The starting design is a 94-residue minibinder that rests its first two helices, and the loop between them, against a TIGR04076 family protein from Bacillota.

Target sequence: MKKVKISVIRKEFYPEFADEYLTDGAEVGPCLLLNVGDEFIYDGGAEMPLNFCPWAWIDIYRGVNALSAGASYVPWNKKDDLQILCCTDGIRPVIFKVESLDD

Starting design: SGENIKKLRYVIKEARIMFDAYPDDLQFQKNIGNMLNSLSQEIIEKLKADPDVSKEAGDAYQAYADQLKEAYQAEDFEEMKRIGEDLYEFAKQQ

Co-folded model of the target and the binder:
């Protein structure tokens, strides 16, 4: 089983959706838990990395586990050790780059 | 330091929602406790180092951090929720 690096590469925010559907509107802003550039290491055992988001963990774990087991998404992805995933927050999703690491 | 207080209150609020969403899922409860404790410790260290935060406020933040850590280590997630509510209100007033 390979270690997997999870990197926050973008935070999205749709203020028009927030204004329409959220009690506090666009004031909520993009995700406050994670920042672009944050990195986390999955080290096996289905254990969420320290300081990661429990919501996002449910959302991306299937992809993280598949990469740790050697899954490849080529030719969909350009590289065989890579997946781009996101949490399921439809107002302000966080985009992750997920990479299996050698050994 | 306004960003750090905002993030702290957000982490506490999200943890409360998560704790209530899956009350019978012990592993999810542990993950929420992990997030609440670990991120609060990090944010509170930044608040204590902020020259705009008084020594009294910094000491109060540290006391909350200690209480959260103790409750997390005991896997007392109901206590973590109570401590979080008090910390949320304290941070709101700063």
């Amino acid at each position: 089983m390979k270690k997997v690096k999870i990197s926050v590469i973008r935070k999205e925010f749709y203020p028009e959706f927030a204004d329409e559907y959220l009690t506090d509107g666009a004031e909520v802003g993009p995700c406050l838990l994670l920042n672009v550039g944050d990195e986390f290491i999955y080290d096996g055992g289905a254990e969420m990395p320290l300081n990661f988001c429990p919501w996002a963990w449910i959302d991306i774990y299937r992809g993280v586990n598949a990469l740790s087991a050697g899954a490849s998404y080529v030719p969909w992805n350009k590289k065989d050790d890579l997946q781009i995933l996101c949490c399921t927050d439809g107002i302000r999703p966080v985009i992750f780059k997920v990479e299996s690491l050698d050994d | 330091s306004g960003e750090n207080i905002k993030k702290l209150r957000y982490v506490i609020k999200e943890a409360r929602i998560m704790f209530d969403a899956y009350p019978d899922d012990l592993q999810f409860q542990k993950n929420i406790g992990n997030m609440l404790n670990s991120l609060s410790q990090e944010i509170i260290e930044k608040l204590k180092a902020d020259p705009d935060v008084s020594k009294e406020a910094g000491d109060a933040y540290q006391a909350y951090a200690d209480q959260l850590k103790e409750a997390y280590q005991a896997e007392d997630f109901e206590e973590m929720k109570r401590i979080g509510e008090d910390l949320y209100e304290f941070a709101k007033q700063q």

From helix 1, the binder's Y10 lies against target L32, L33 and R92 and hydrogen-bonds to R92, while V11 meets target L33. The binder's M18, Y22, F28, N31, I32 and M35 gather around a helical patch of the target that includes P54, W55 and I58. Farther along helix 2, binder L39 leans on target N51, in a loop.

All structures and outcomes here are computed predictions, and none has been checked by experiment. Each mutant is compared with the template it is made from, meaning the best design up to that point.

## K6R

What happens when K6, in the binder's first helix, becomes arginine?

Result: Predicted binding is about the same. The lysine only grazes target L32, and so does the arginine. The mutation keeps the positive charge and adds no contact, so the template retains K6.

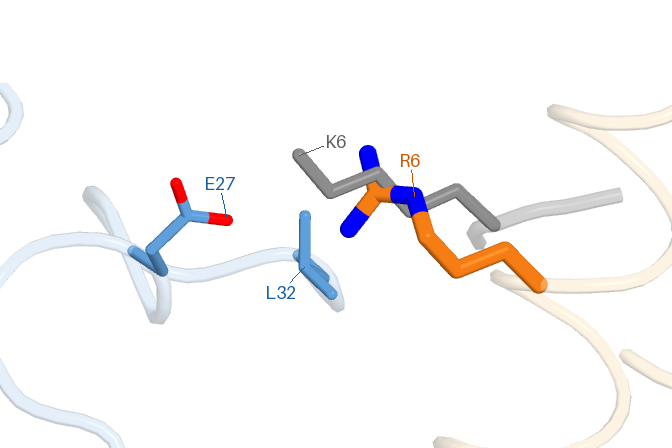
K6R is shown with target E27 and L32, with the old side chain in gray, the new one in orange and the target's residues in blue. These views use one predicted model apiece and draw its polar contacts as dashes; the description keeps to bonds found in a majority of the models.

## M35I

How does the binder fare with M35I in helix 2?

Result: The mutant is a poorer predicted binder. Methionine spans target L33 and P54, whereas the isoleucine mutant cannot be placed reliably, so its contacts are unknown. A shorter, branched side chain may be unable to bridge that distance. M35 stays.

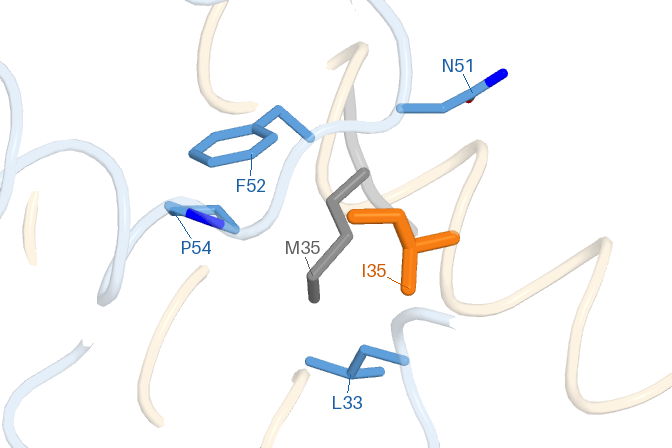
M35I is shown with target L33, N51, F52 and P54.

## N31F

What does an aromatic ring do in place of the binder's N31, in helix 2?

Result: N31F comes out behind in the prediction. Asparagine fits against target M48 and P54, but with phenylalanine the binding arrangement becomes uncertain. The ring may be too bulky for this spot, although there are no dependable new contacts to confirm it.

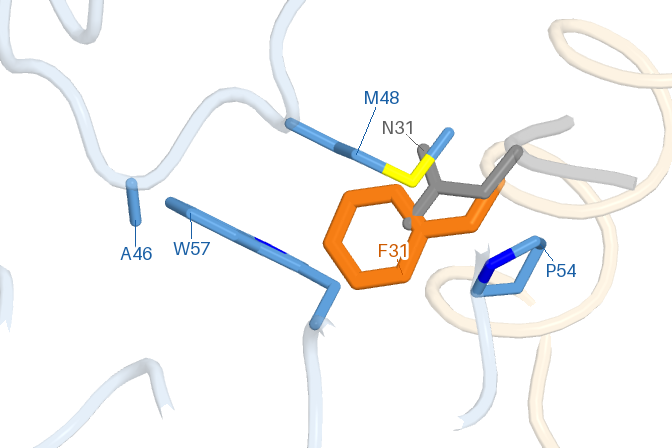
N31F is shown with target A46, M48, P54 and W57.

## S38G

What follows when S38G removes a side chain from the binder's helix 2?

Result: The mutation is predicted to boost binding greatly. Serine brushes target L50 and N51, and glycine only brushes N51. The gain in contacts appears a helical turn away, where binder N34 now hydrogen-bonds to the backbone of target P49 and N51. Glycine usually costs a helix some stability, but here it probably lets the helix settle closer to the target loop. S38G joins the template.

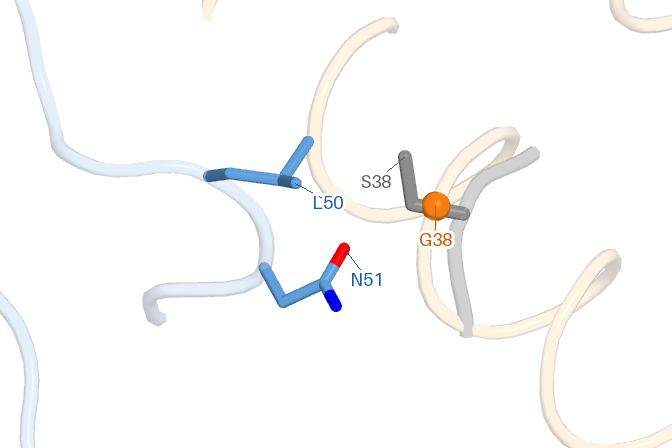
S38G is shown with target L50 and N51.

## F28I

With G38 in place, how does F28I in helix 2 affect the binder?

Result: It is predicted to diminish binding. The phenylalanine ring covers target P54, W55 and I58, while isoleucine makes only faint contact with I58. Both are hydrophobic, which suggests that the reach and flat face of the ring are what suit this patch.

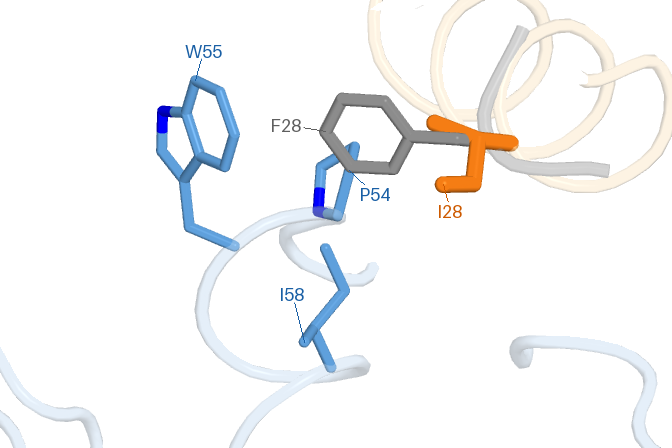
F28I is shown with target P54, W55 and I58.

## N31Q

What if N31Q lengthens the binder's amide side chain by one carbon?

Result: This mutant falls behind the template in the prediction. Glutamine lies against target M48 and P54 just as asparagine does, so the contacts do not explain the difference. The extra length may simply be harder to accommodate.

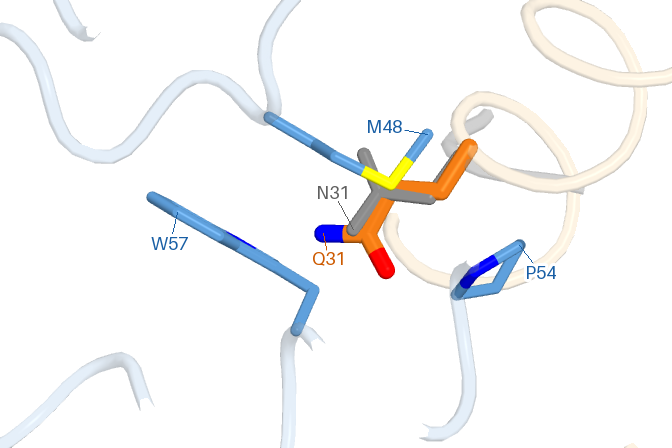
N31Q is shown with target M48, P54 and W57.

## G38N

How does the binder respond when G38 becomes asparagine?

Result: G38N is a far poorer predicted binder. Where glycine skims target N51, asparagine presses on L50. Binder N34 meanwhile loses its own contact with L50 and its hydrogen bonds to the backbone of target M48 and P49. With both serine and asparagine trailing glycine, a side chain here seems to act as a wedge between helix and loop. G38 stays.

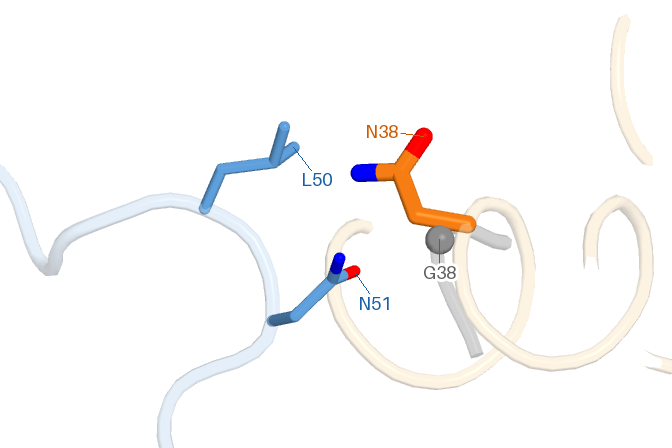
G38N is shown with target L50 and N51.

## N31E

What does a negative charge, introduced by N31E, do in the binder's helix 2?

Result: The mutation is predicted to diminish binding. Glutamate keeps the contacts with target M48 and P54 and even adds a hydrogen bond to target W57. That bond evidently does not decide the matter. Fitting in a longer side chain, or drawing a charge away from water, may cost more than it returns.

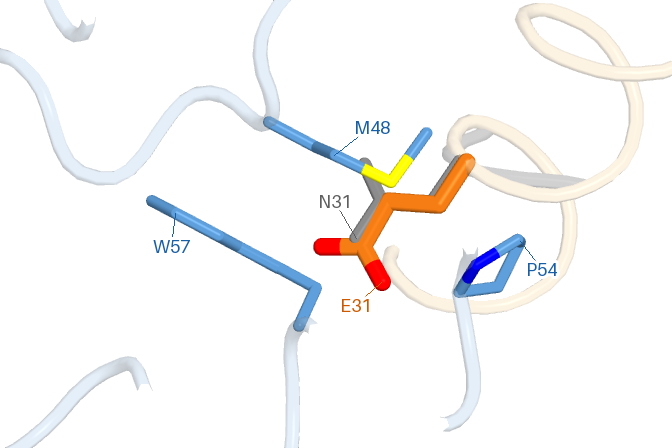
N31E is shown with target M48, P54 and W57.

## E14V

What comes of E14V, which swaps a charged residue for a hydrophobic one in the binder's helix 1?

Result: The prediction is essentially level. Valine sits against target W55, which glutamate touches only lightly in this template, but binder Y22 loses its contact with the same tryptophan. The gain and loss plausibly cancel, and E14 is kept.

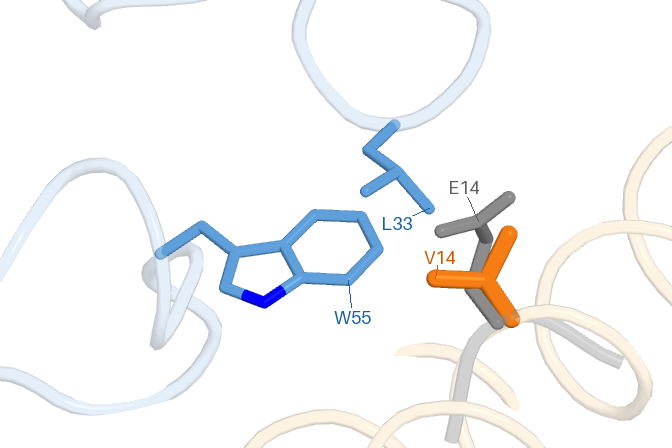
E14V is shown with target L33 and W55.

## Y22F

How does Y22F, in the loop after the binder's first helix, compare with the template?

Result: Predicted binding hardly moves. Either ring rests on target W55, so the tyrosine hydroxyl appears to contribute little to this contact. The template keeps Y22.

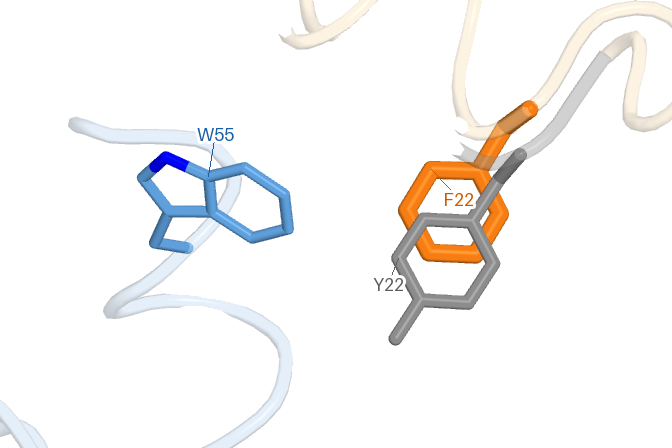
Y22F is shown with target W55.

## K7R

What happens when K7, in the binder's first helix, becomes arginine?

Result: K7R is a better predicted binder. Lysine makes only glancing contact with target N35, whereas arginine hydrogen-bonds to the backbone of target L32 and L33. Its broad guanidinium group carries several hydrogen-bond donors, well suited to the exposed carbonyls of a loop, and probably anchors this end of the helix. The template now carries K7R and S38G.

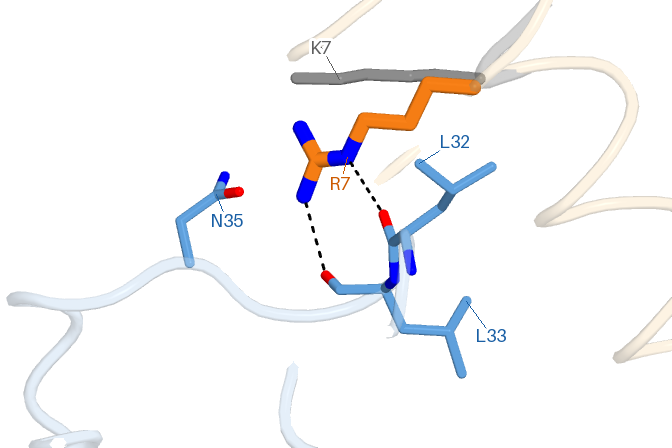
K7R is shown with target L32, L33 and N35.

## I32M

What is the effect of I32M, which puts a longer, unbranched side chain in the binder's helix 2?

Result: The mutant comes out behind in the prediction. Methionine meets target P54 as isoleucine does, but binder N34 loses its hydrogen bond to the backbone of target M48. The longer side chain may nudge the helix out of position.

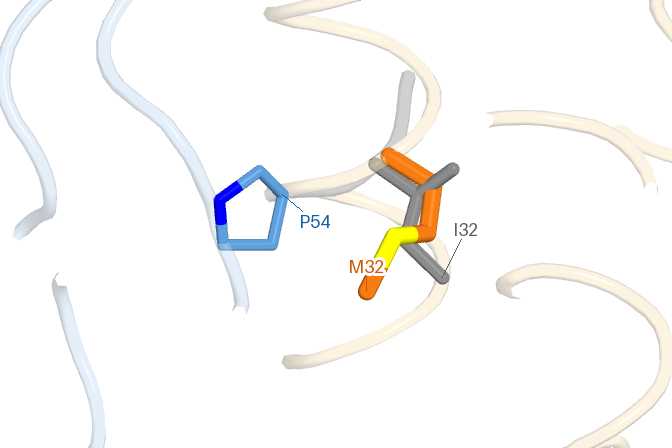
I32M is shown with target P54.

## F28I with R7

How does F28I fare now that the binder also carries R7?

Result: It is again a poorer predicted binder. The ring's contacts with target P54, W55 and I58 shrink to a light touch on I58. The hydrogen bonds from helix 1 apparently do not make the ring dispensable.

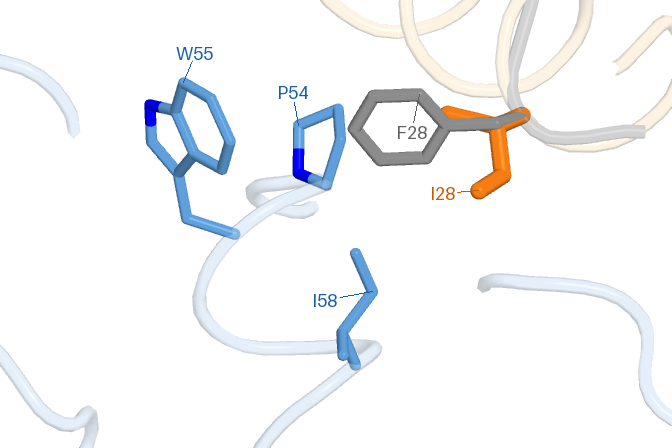
F28I is shown with target P54, W55 and I58.

## F28L

And what of leucine at the same binder position?

Result: F28L is predicted to diminish binding sharply. Leucine just reaches target P54 and I58 and leaves W55 altogether, and binder N34 loses its hydrogen bond to the backbone of target M48. This suggests that F28 both covers the hydrophobic patch and helps to seat the rest of helix 2.

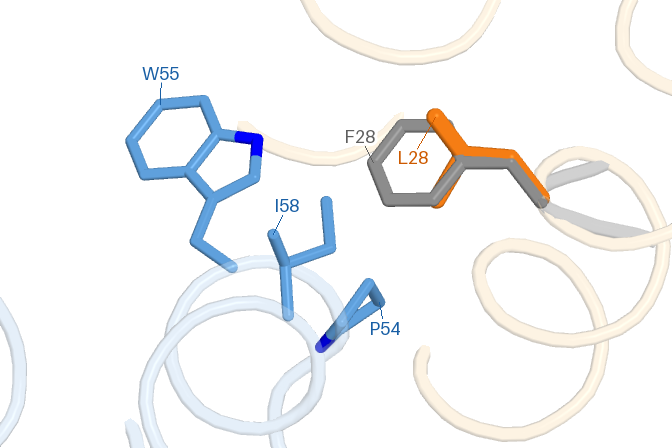
F28L is shown with target P54, W55 and I58.

## I32T

What is the effect of I32T, which puts a smaller, polar side chain in the binder's helix 2?

Result: The mutant comes out ahead in the prediction. Threonine has only slight contact with target P54, where isoleucine sits firmly, so the contacts alone do not account for the gain. Since the longer methionine does worse, one reading is that less bulk here lets neighboring residues fit better around the proline. I32T joins K7R and S38G in the template.

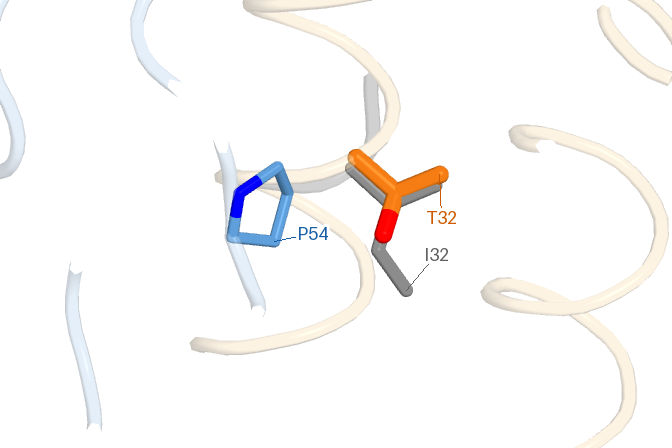
I32T is shown with target P54.

## N34Q

What if the binder's N34, in helix 2, is lengthened to glutamine?

Result: N34Q is about even with the template in the prediction. Asparagine hydrogen-bonds to the backbone of target M48, P49 and N51 and lies against M48 and L50, of which glutamine keeps only the L50 contact. Elsewhere, binder K6 gains contact with target L32, and binder Y10 with target R92. These may compensate, or the N34 hydrogen bonds may be more a sign of a close fit than its cause. N34 is retained.

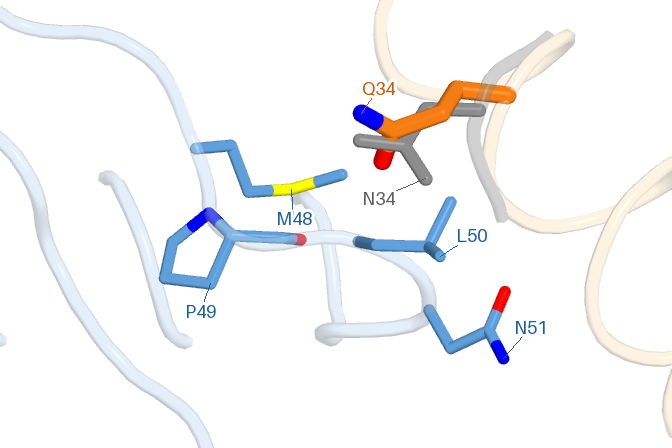
N34Q is shown with target M48, P49, L50 and N51.

## F28K

How does a flexible, positively charged lysine do in place of the binder's F28?

Result: F28K makes a poorer predicted binder. Lysine still lies against target I58, presumably through its hydrocarbon stem, but gives up P54 and W55. A thin chain with a charged tip seems a weak match for this broad, nonpolar surface.

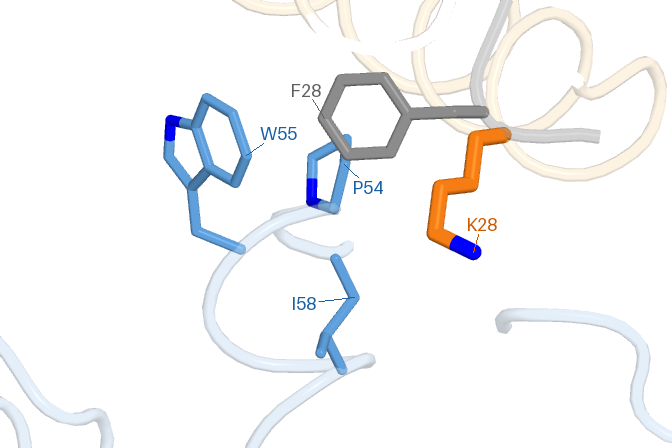
F28K is shown with target P54, W55 and I58.

## F28L with T32

How does F28L fare now that the binder carries T32?

Result: It comes out behind in the prediction, though less severely than before. Leucine skims target P54, W55 and I58 without the close fit of phenylalanine. The size of the penalty seems to depend on the surrounding residues, but its direction holds, and F28 stays.

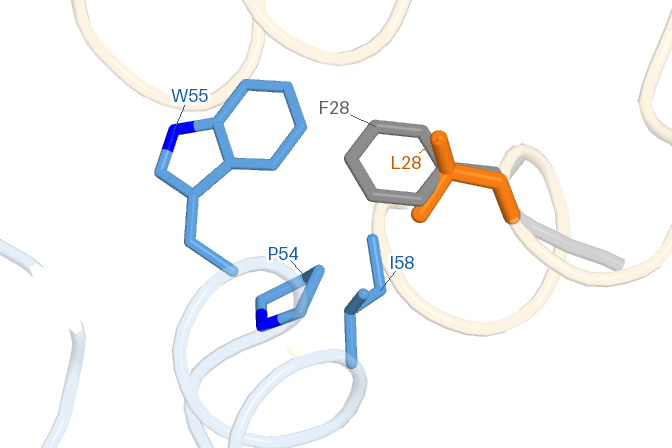
F28L is shown with target P54, W55 and I58.

## E42S

What follows when E42S removes a charge farther along the binder's helix 2?

Result: Predicted binding is practically unchanged. Neither glutamate nor serine keeps a lasting contact with the target, which is probably why the swap matters so little. The template stays as it is.

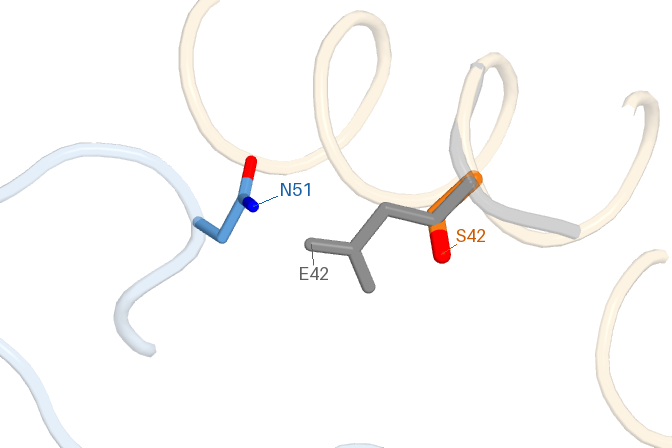
E42S is shown with target N51.

## The final design

The best design of the series carries K7R, I32T and S38G, and it is a far better predicted binder than the starting design, with a confidently modelled interface.

Final sequence: SGENIKRLRYVIKEARIMFDAYPDDLQFQKNTGNMLNGLSQEIIEKLKADPDVSKEAGDAYQAYADQLKEAYQAEDFEEMKRIGEDLYEFAKQQ

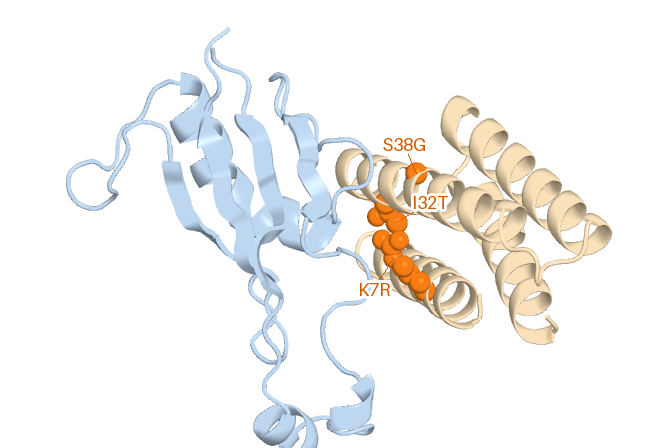
The whole final complex is shown with the target in pale blue, the binder in pale orange and the side chains that differ from the start as orange spheres.

## What this target wants

The predictions favor a binder that covers the target's P54, W55 and I58 with phenylalanine at position 28, where isoleucine, leucine and lysine all fall short. Around it, binder M18 lies on target P54 and W55, and either tyrosine or phenylalanine at 22 meets W55. Methionine at 35, preferred to isoleucine, links target P54 to L33.

Along the target's loops, the predictions favor close approach and hydrogen bonds to the backbone. Binder R7 engages target L32 and L33, next to binder Y10, which also bonds to target R92. Glycine at 38 gives the largest predicted gain, apparently by making room for the target loop from M48 to N51. Binder N34 hydrogen-bonds to that loop, and binder E14 to target W55 in the final design, though each position tolerates the substitute tried. The mutations at binder positions 6 and 42 make little difference.

The main thing to avoid, besides losing F28 or M35, is extra bulk where helix 2 faces the target. The predictions prefer asparagine at 31 to phenylalanine, glutamine or glutamate, threonine at 32 to isoleucine or methionine, and no side chain at all at 38.